The target is a DUF3990 domain-containing protein from Moorella, possibly just one domain of it. The binding site spans a largely hydrophobic face of its helices, along with neighboring strands and loops rich in charged residues.

Target sequence: MVRVFIGFHGTSKASADMILLDKRFLPSNREDEWLGKGIYFFEDDPDQAIDWCVRARKYKEWAILKTIIEAQEVLDLTRKLEWDMFLSIIKQLQGKMKQTKYKGKRLLNGVAINFICQQFPYEVVRAVFLVPGRSYPYDITNIPPVQIQICVKEERCIKSIEQWRCSNGGF

The starting design is a 64-residue minibinder: MSDTLRVYLPAPDGDDVEIDENGYAFVTVTREEIQAQKEIVRDVLETEGDSSPALQAFRNHLNR

Modelled complex:
């Protein structure tokens, strides 16, 4: 069953121009972070991509690319069964780490997810995170500020790429 | 040459977690540690792959 996502990718204007010219994303070199190796998008939320560009990366000139992503095999960590299966892998790997000089060290999510994707044909990994660097007023509301991230493992899943906005106010 | 990397996390929970100037949580890891984690992954595949209940759960889910 094919799933379709709209993803927003924030990057420098120079990188965005290269991506649009080539119709290809450059692979991430940070395979040990977040959801592992792949191409990262914020699902349905261009303001998260803008915030990433402005607050986290601090690009002087940035652009937001809108993509259509289609995938048959999705590891959706927002779903209870898939999250429970992911936790079982984490526990197995943590159990092995306890037998090494790295006992007490944190198993990185990206290492675990890359392991899963090496063994199984997932094309996309989807997860929810609390928005980094934000506190929320839990004494007023228990609805936290969240973002949904999509990590595309297979470039063929990216079906269209267009510029949605850039830092000088153009669309 | 630096042997350490910052690996950013979604949440600031843990004794080993540092906060950068923008409020983002990270841990500092060495390249040696990252490589060791990758080696643990390989060892699990080589010694427990077919017998791992965690991996079997994924196989069952994909075949449902």
């Amino acid at each position: 069953m094919v799933r379709v996502f709209i993803g927003f990718h924030g990057t420098s204007k120079a990188s965005a121009d290269m991506i649009l010219l080539d119709k290809r994303f450059l692979p991430s070199n940070r395979e040990d972070e977040w959801l592992g190796k792949g191409i990262y998008f914020f699902e349905d939320d261009p303001d998260q991509a803008i915030d990433w560009c402005v607050r986290a990366r601090k690009y002087k000139e940035w652009a937001i690319l809108k993509t259509i992503i289609e995938a048959q095999e999705v590891l959706d960590l927002t779903r209870k069964l898939e999250w429970d299966m992911f936790l079982s892998i984490i526990k197995q790997l943590q159990g092995k780490m306890k037998q090494t000089k790295y006992k007490g060290k944190r198993l990185l999510n990206g290492v675990a997810i890359n392991f899963i994707c090496q063994q199984f044909p997932y094309e996309v990994v989807r997860a929810v995170f609390l928005v980094p660097g934000r506190s929320y007023p839990y004494d007023i509301t228990n609805i936290p500020p969240v973002q949904i991230q999509i990590c595309v493992k297979e470039e063929r899943c990216i079906k269209s790429i267009e510029q949605w906005r850039c830092s000088n106010g153009g669309f | 040459m630096s042997d350490t990397l910052r690996v950013y996390l979604p949440a600031p929970d843990g004794d080993d977690v540092e906060i950068d100037e923008n409020g983002y949580a990270f841990v500092t890891v060495t390249r040696e540690e990252i490589q060791a984690q990758k080696e643990i992954v390989r060892d699990v595949l080589e010694t427990e792959g077919d017998s791992s209940p965690a991996l079997q759960a994924f196989r069952n889910h994909l075949n449902r």

All structures and binding effects here are model predictions, so experiments might tell a different story. Each variant changes the binder and is compared with the current lead, the best design up to that point.

N22D+L62I, applied to the starting design, yields a tighter predicted binder. In a binder loop, D22 turns a hydrogen bond with target K58 into a salt bridge. On the binder's second helix, I62 keeps leucine's contacts with target F120, P121 and Y122. The charge pairing is a plausible source of the gain, though neither change is tested alone. Both carry forward.

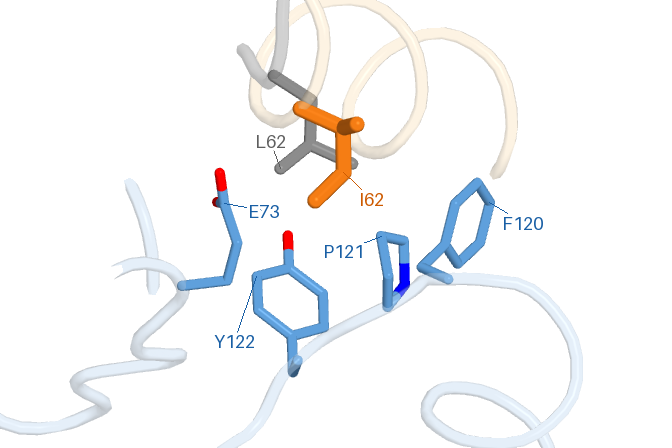
L62I beside target F120, P121 and Y122, with the old side chain gray, the new one orange and target residues blue. Throughout, dashed lines are the polar contacts of just the one model drawn; the text follows the consensus of the predictions, so the two can differ.

Taken together, Q37H+F58Y appears to strongly disfavor binding in the model. In the current lead, Q37 on the first helix hydrogen-bonds to the backbone of target R106 and L108, while F58 on the second fills a hydrophobic pocket. Histidine may miss those bonds, and tyrosine may bury a hydroxyl, but the variant cannot be placed reliably on the target, so both ideas are conjecture.

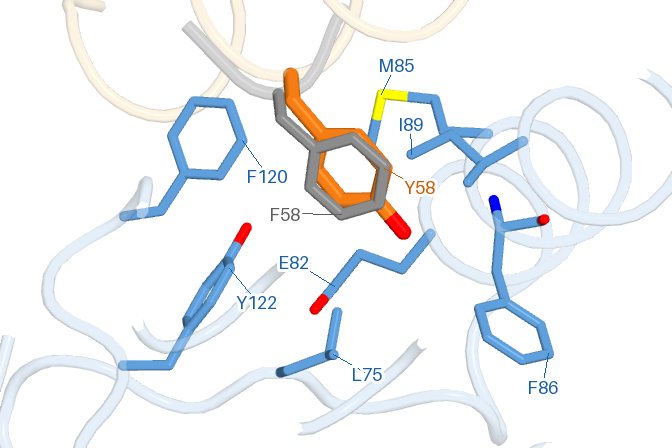
F58Y among target L75, M85, I89, F120 and Y122.

With R6F+F58M on the binder, predicted binding goes down. Position 6, on the first strand, only grazes target D32 either way. M58 keeps most of the pocket contacts but no longer reaches target L75, and nearby binder H61 loses its hold on target Y122. A flexible methionine probably fills this space less well than a flat ring.

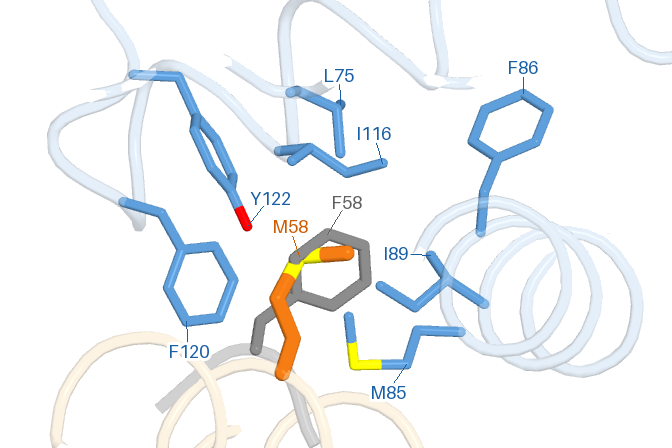
F58M with target L75, M85, I89, I116, F120 and Y122.

Given D16E+A54L, affinity for the target is expected to decrease. The binder's loop residue D16 forms a salt bridge with target R106, which glutamate fails to keep despite its matching charge. On the second helix, L54 trades target S88 for Q92, while binder E48 and S52 lose their polar links to target K96 and Q92. Either longer side chain could be upsetting the local geometry.

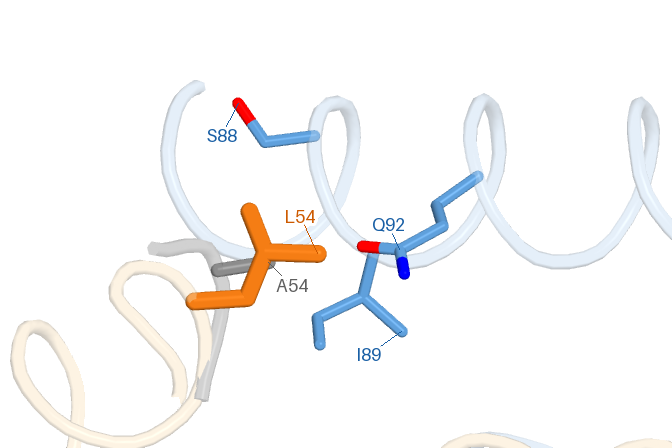
A54L next to target S88, I89 and Q92.

The binder bearing Y24E+R59W is predicted to stick less well than the current lead. On the third strand, E24 gains a salt bridge with target R55 but gives up tyrosine's contacts with target A56 and G133. W59, on the second helix, leans on target F120 as arginine does. The new charge pair may not repay the loss of the tyrosine ring.

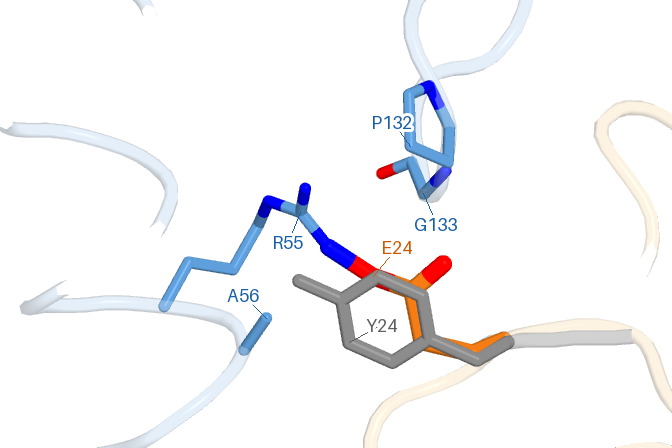
Y24E alongside target R55, A56, P132 and G133.

Applying V41I+V44F yields a tighter binder in the model. Both positions lie on the first helix. I41 stays against target L93 and F115, while F44 leaves target K96 and reaches I89, suggesting that the extra bulk covers this greasy surface better. Farther away, binder P10 gains a backbone hydrogen bond with target L130. The pair joins the current lead.

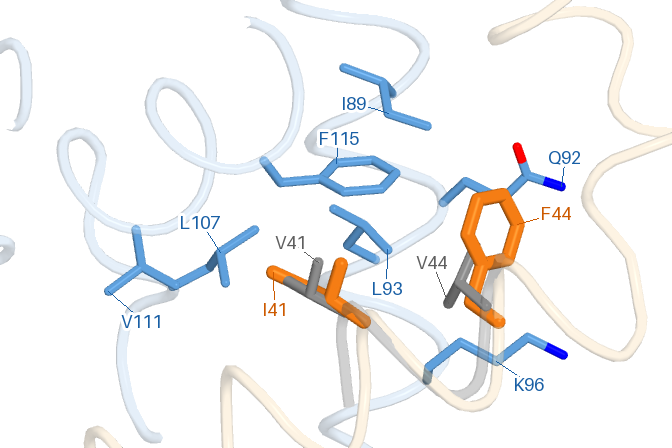
V41I+V44F facing target I89, Q92, L93, K96 and F115.

On its own, S52T appears to weaken predicted binding. S52, in the loop between the binder's helices, hydrogen-bonds to target Q92, whereas threonine hardly meets that residue. Its extra methyl may make the hydroxyl harder to aim. The backbone bond from binder P10 to target L130 also disappears.

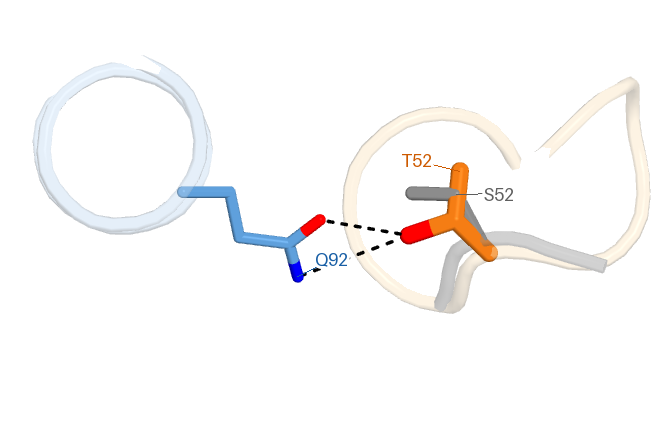
S52T near target Q92.

With D13Y on the binder, computed binding goes up. The aspartate in this loop only brushes target R106, so there is little to lose, and tyrosine settles against target L130. Binder L9 also gains a backbone hydrogen bond to target W34. The ring probably gives the loop a useful hydrophobic foothold, and the change is kept.

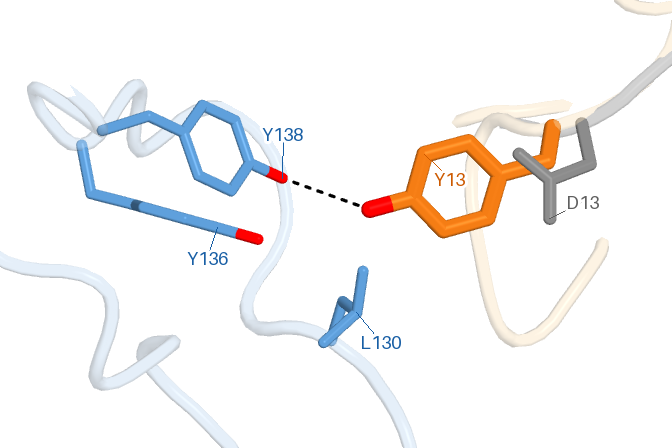
D13Y with target L130, Y136 and Y138.

After I40V, affinity is expected to fall. I40, on the first helix, lies against target K96, M97 and T100. Valine is one carbon smaller and loses T100, which suggests that reach matters here. The binder's backbone bonds from L9 to target W34 and from P10 to target L130 go as well.

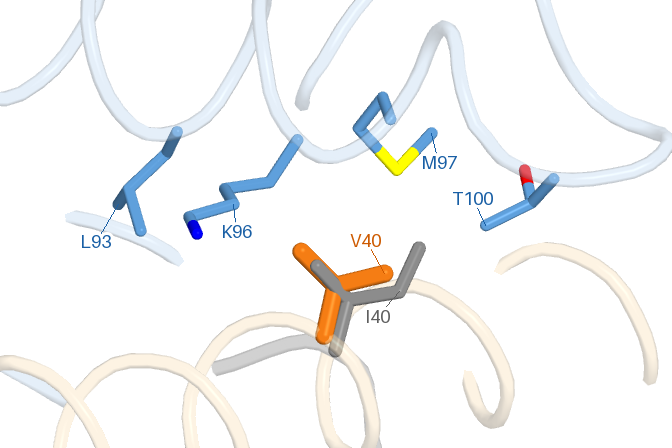
I40V beside target L93, K96, M97 and T100.

The binder carrying V7Y+V29L is modelled as holding the target less well than the current lead. These strand positions keep their partners: target D32 and L108 for Y7, and target L108 for L29. Those contacts don't explain the drop, although the binder again loses the L9 and P10 backbone bonds.

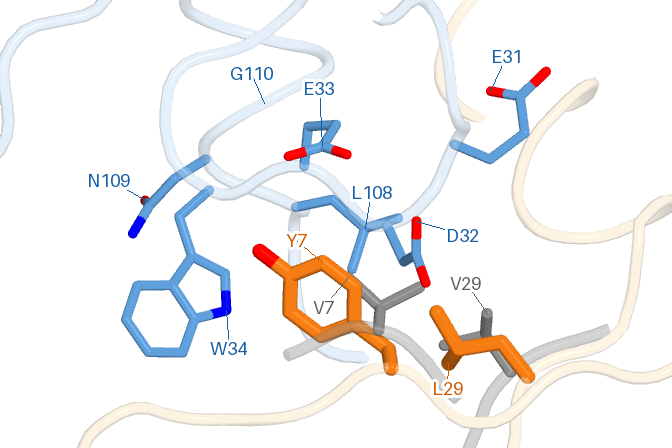
V7Y+V29L near target D32, W34 and L108.

I40L+I62F, applied to the current lead, yields a much looser predicted binder. L40 exchanges target T100 for L93, and F62 adds target E73 to its existing neighbors. Losing T100 echoes the valine result, so isoleucine's shape may suit position 40. The ring at 62 could also be too bulky, and the two effects can't be separated.

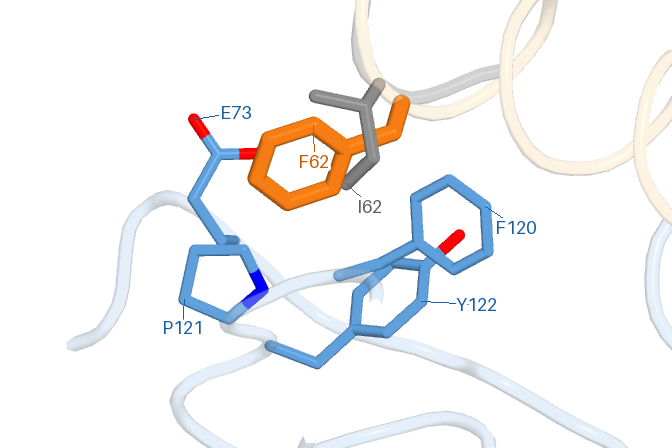
I62F against target E73, F120, P121 and Y122.

Taken alone, L5F appears to disfavor binding in the model. L5, on the first strand, rests against target D32, a contact that phenylalanine mostly loses. A rigid ring may fit poorly beside this acidic loop, and the binder's L9 and P10 backbone bonds are lost too.

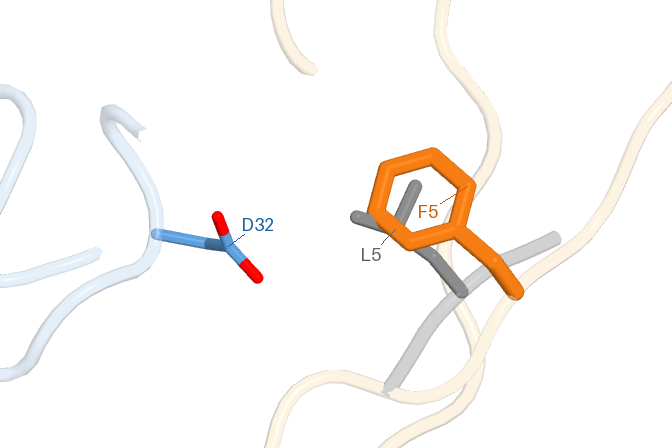
L5F next to target D32.

With P12W+I41F on the binder, predicted binding drops sharply. F41 touches more of the target than isoleucine does, adding M97, L107 and A112. In the binder's loop, W12 finds only glancing contacts, while P10 and Y13 both let go of target L130. Removing proline may loosen that loop, or the ring at 41 may crowd its site. More contacts need not mean a better fit.

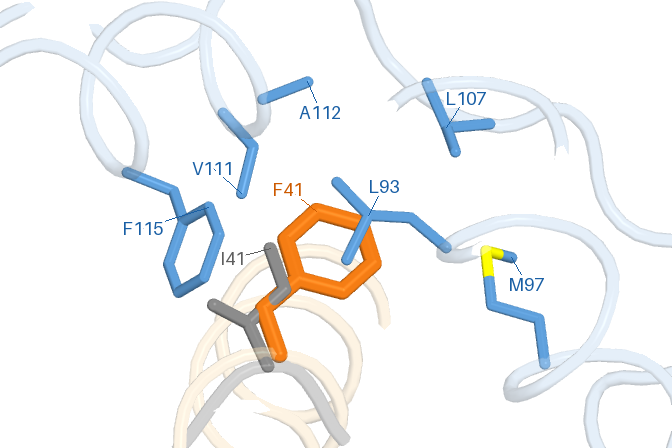
I41F among target L93, M97, L107, V111, A112 and F115.

Given L45K+R64A, affinity is predicted to decrease. K45, on the first helix, still meets target F115 and Q119, but brings a charge to a partly hydrophobic spot. At the binder's tail, alanine removes the salt bridge from R64 to target E73. Either cost could account for the result.

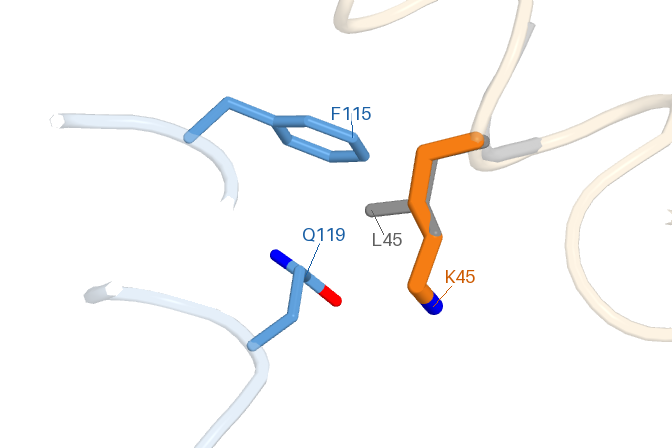
L45K beside target F115 and Q119.

The binder bearing L9F+G23A is predicted to stick far less well than the current lead. F9 stays against target R106 but loses the backbone bond to target W34. On the third strand, A23 touches target G133 without the backbone hydrogen bond that glycine makes. Larger side chains plausibly push these stretches of main chain out of bonding position.

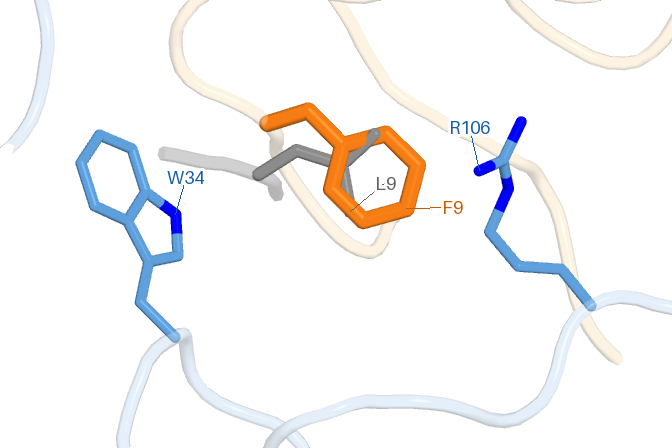
L9F with target W34 and R106.

Applying F44I+F58G yields a much looser binder in the model. I44 loses target I89, Q92 and F115. Glycine, with no side chain, vacates the pocket where binder F58 meets target L75, M85, I89, I116, F120 and Y122. Stripping both rings probably sacrifices much of the buried hydrophobic surface.

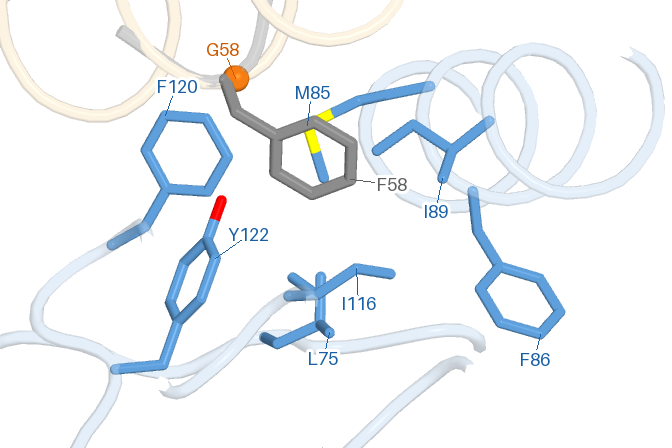
F58G amid target L75, M85, I89, I116, F120 and Y122.

By itself, L55Y appears roughly neutral for predicted binding. On the second helix, tyrosine keeps target F115 and F120, gives up target I89 and hydrogen-bonds to target Q119, while binder R59 slips off target F120. Gains and losses seem to cancel, and the current lead keeps its leucine.

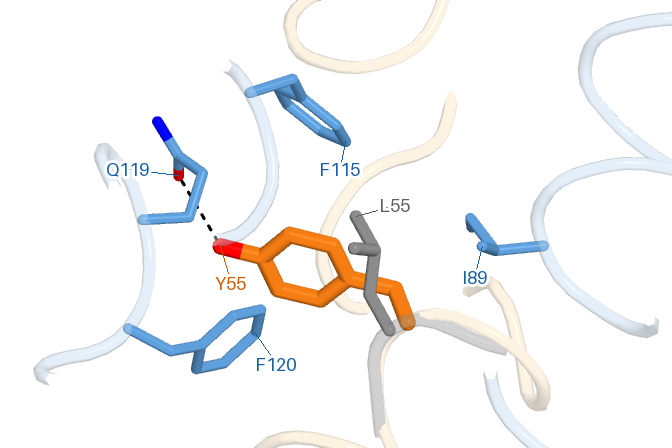
L55Y near target I89, F115, Q119 and F120.

The best design overall carries D13Y+N22D+V41I+V44F+L62I and is predicted to bind far better than the starting one.

Final sequence: MSDTLRVYLPAPYGDDVEIDEDGYAFVTVTREEIQAQKEIIRDFLETEGDSSPALQAFRNHINR

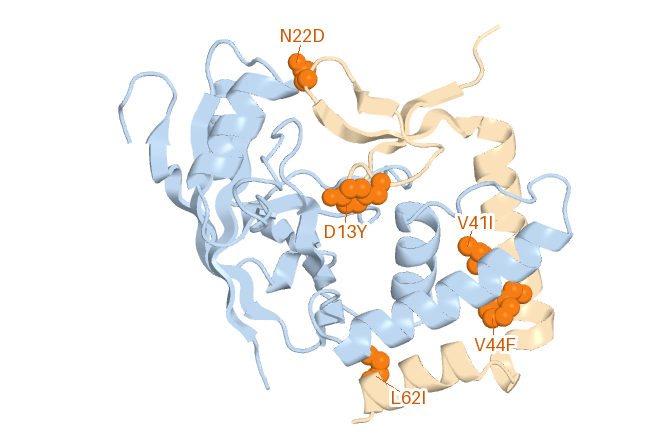
The final complex, with the target pale blue, the binder pale orange and side chains that differ from the start shown as orange spheres.

Against this target, the predictions favor a well-fitted hydrophobic face on the binder's two helices. That means phenylalanine at 58 in the pocket around target M85, I89 and F120, the pairing of binder I41 and F44 over target L93 and F115, and isoleucine at 40 reaching target T100. Binder L45 and I62 complete the face, and position 55 accepts leucine or tyrosine.

Around it, the favored design lays binder Y13 against target L130, the one gain traced to a single change, and binder Y24 against target R55 and P132. Its D16, D22 and R64 pair with target R106, K58 and E73, respectively. Binder S52 bonds to target Q92, binder Q37 grips the target's backbone, and the binder's own main chain makes bonds at L9, P10 and G23.

The predictions argue against threonine at binder position 52, valine at 40 and phenylalanine at 5. With less certainty, since these changes come in pairs, they also discourage replacing F58, Q37 or Y24, putting a charge at 45, and adding bulk at 9, 12, 23 or 54, or beyond isoleucine at 41. Many weaker variants lose the loop's backbone bonds to target W34 or L130, even when the change lies far away, so those bonds are worth checking after any substitution.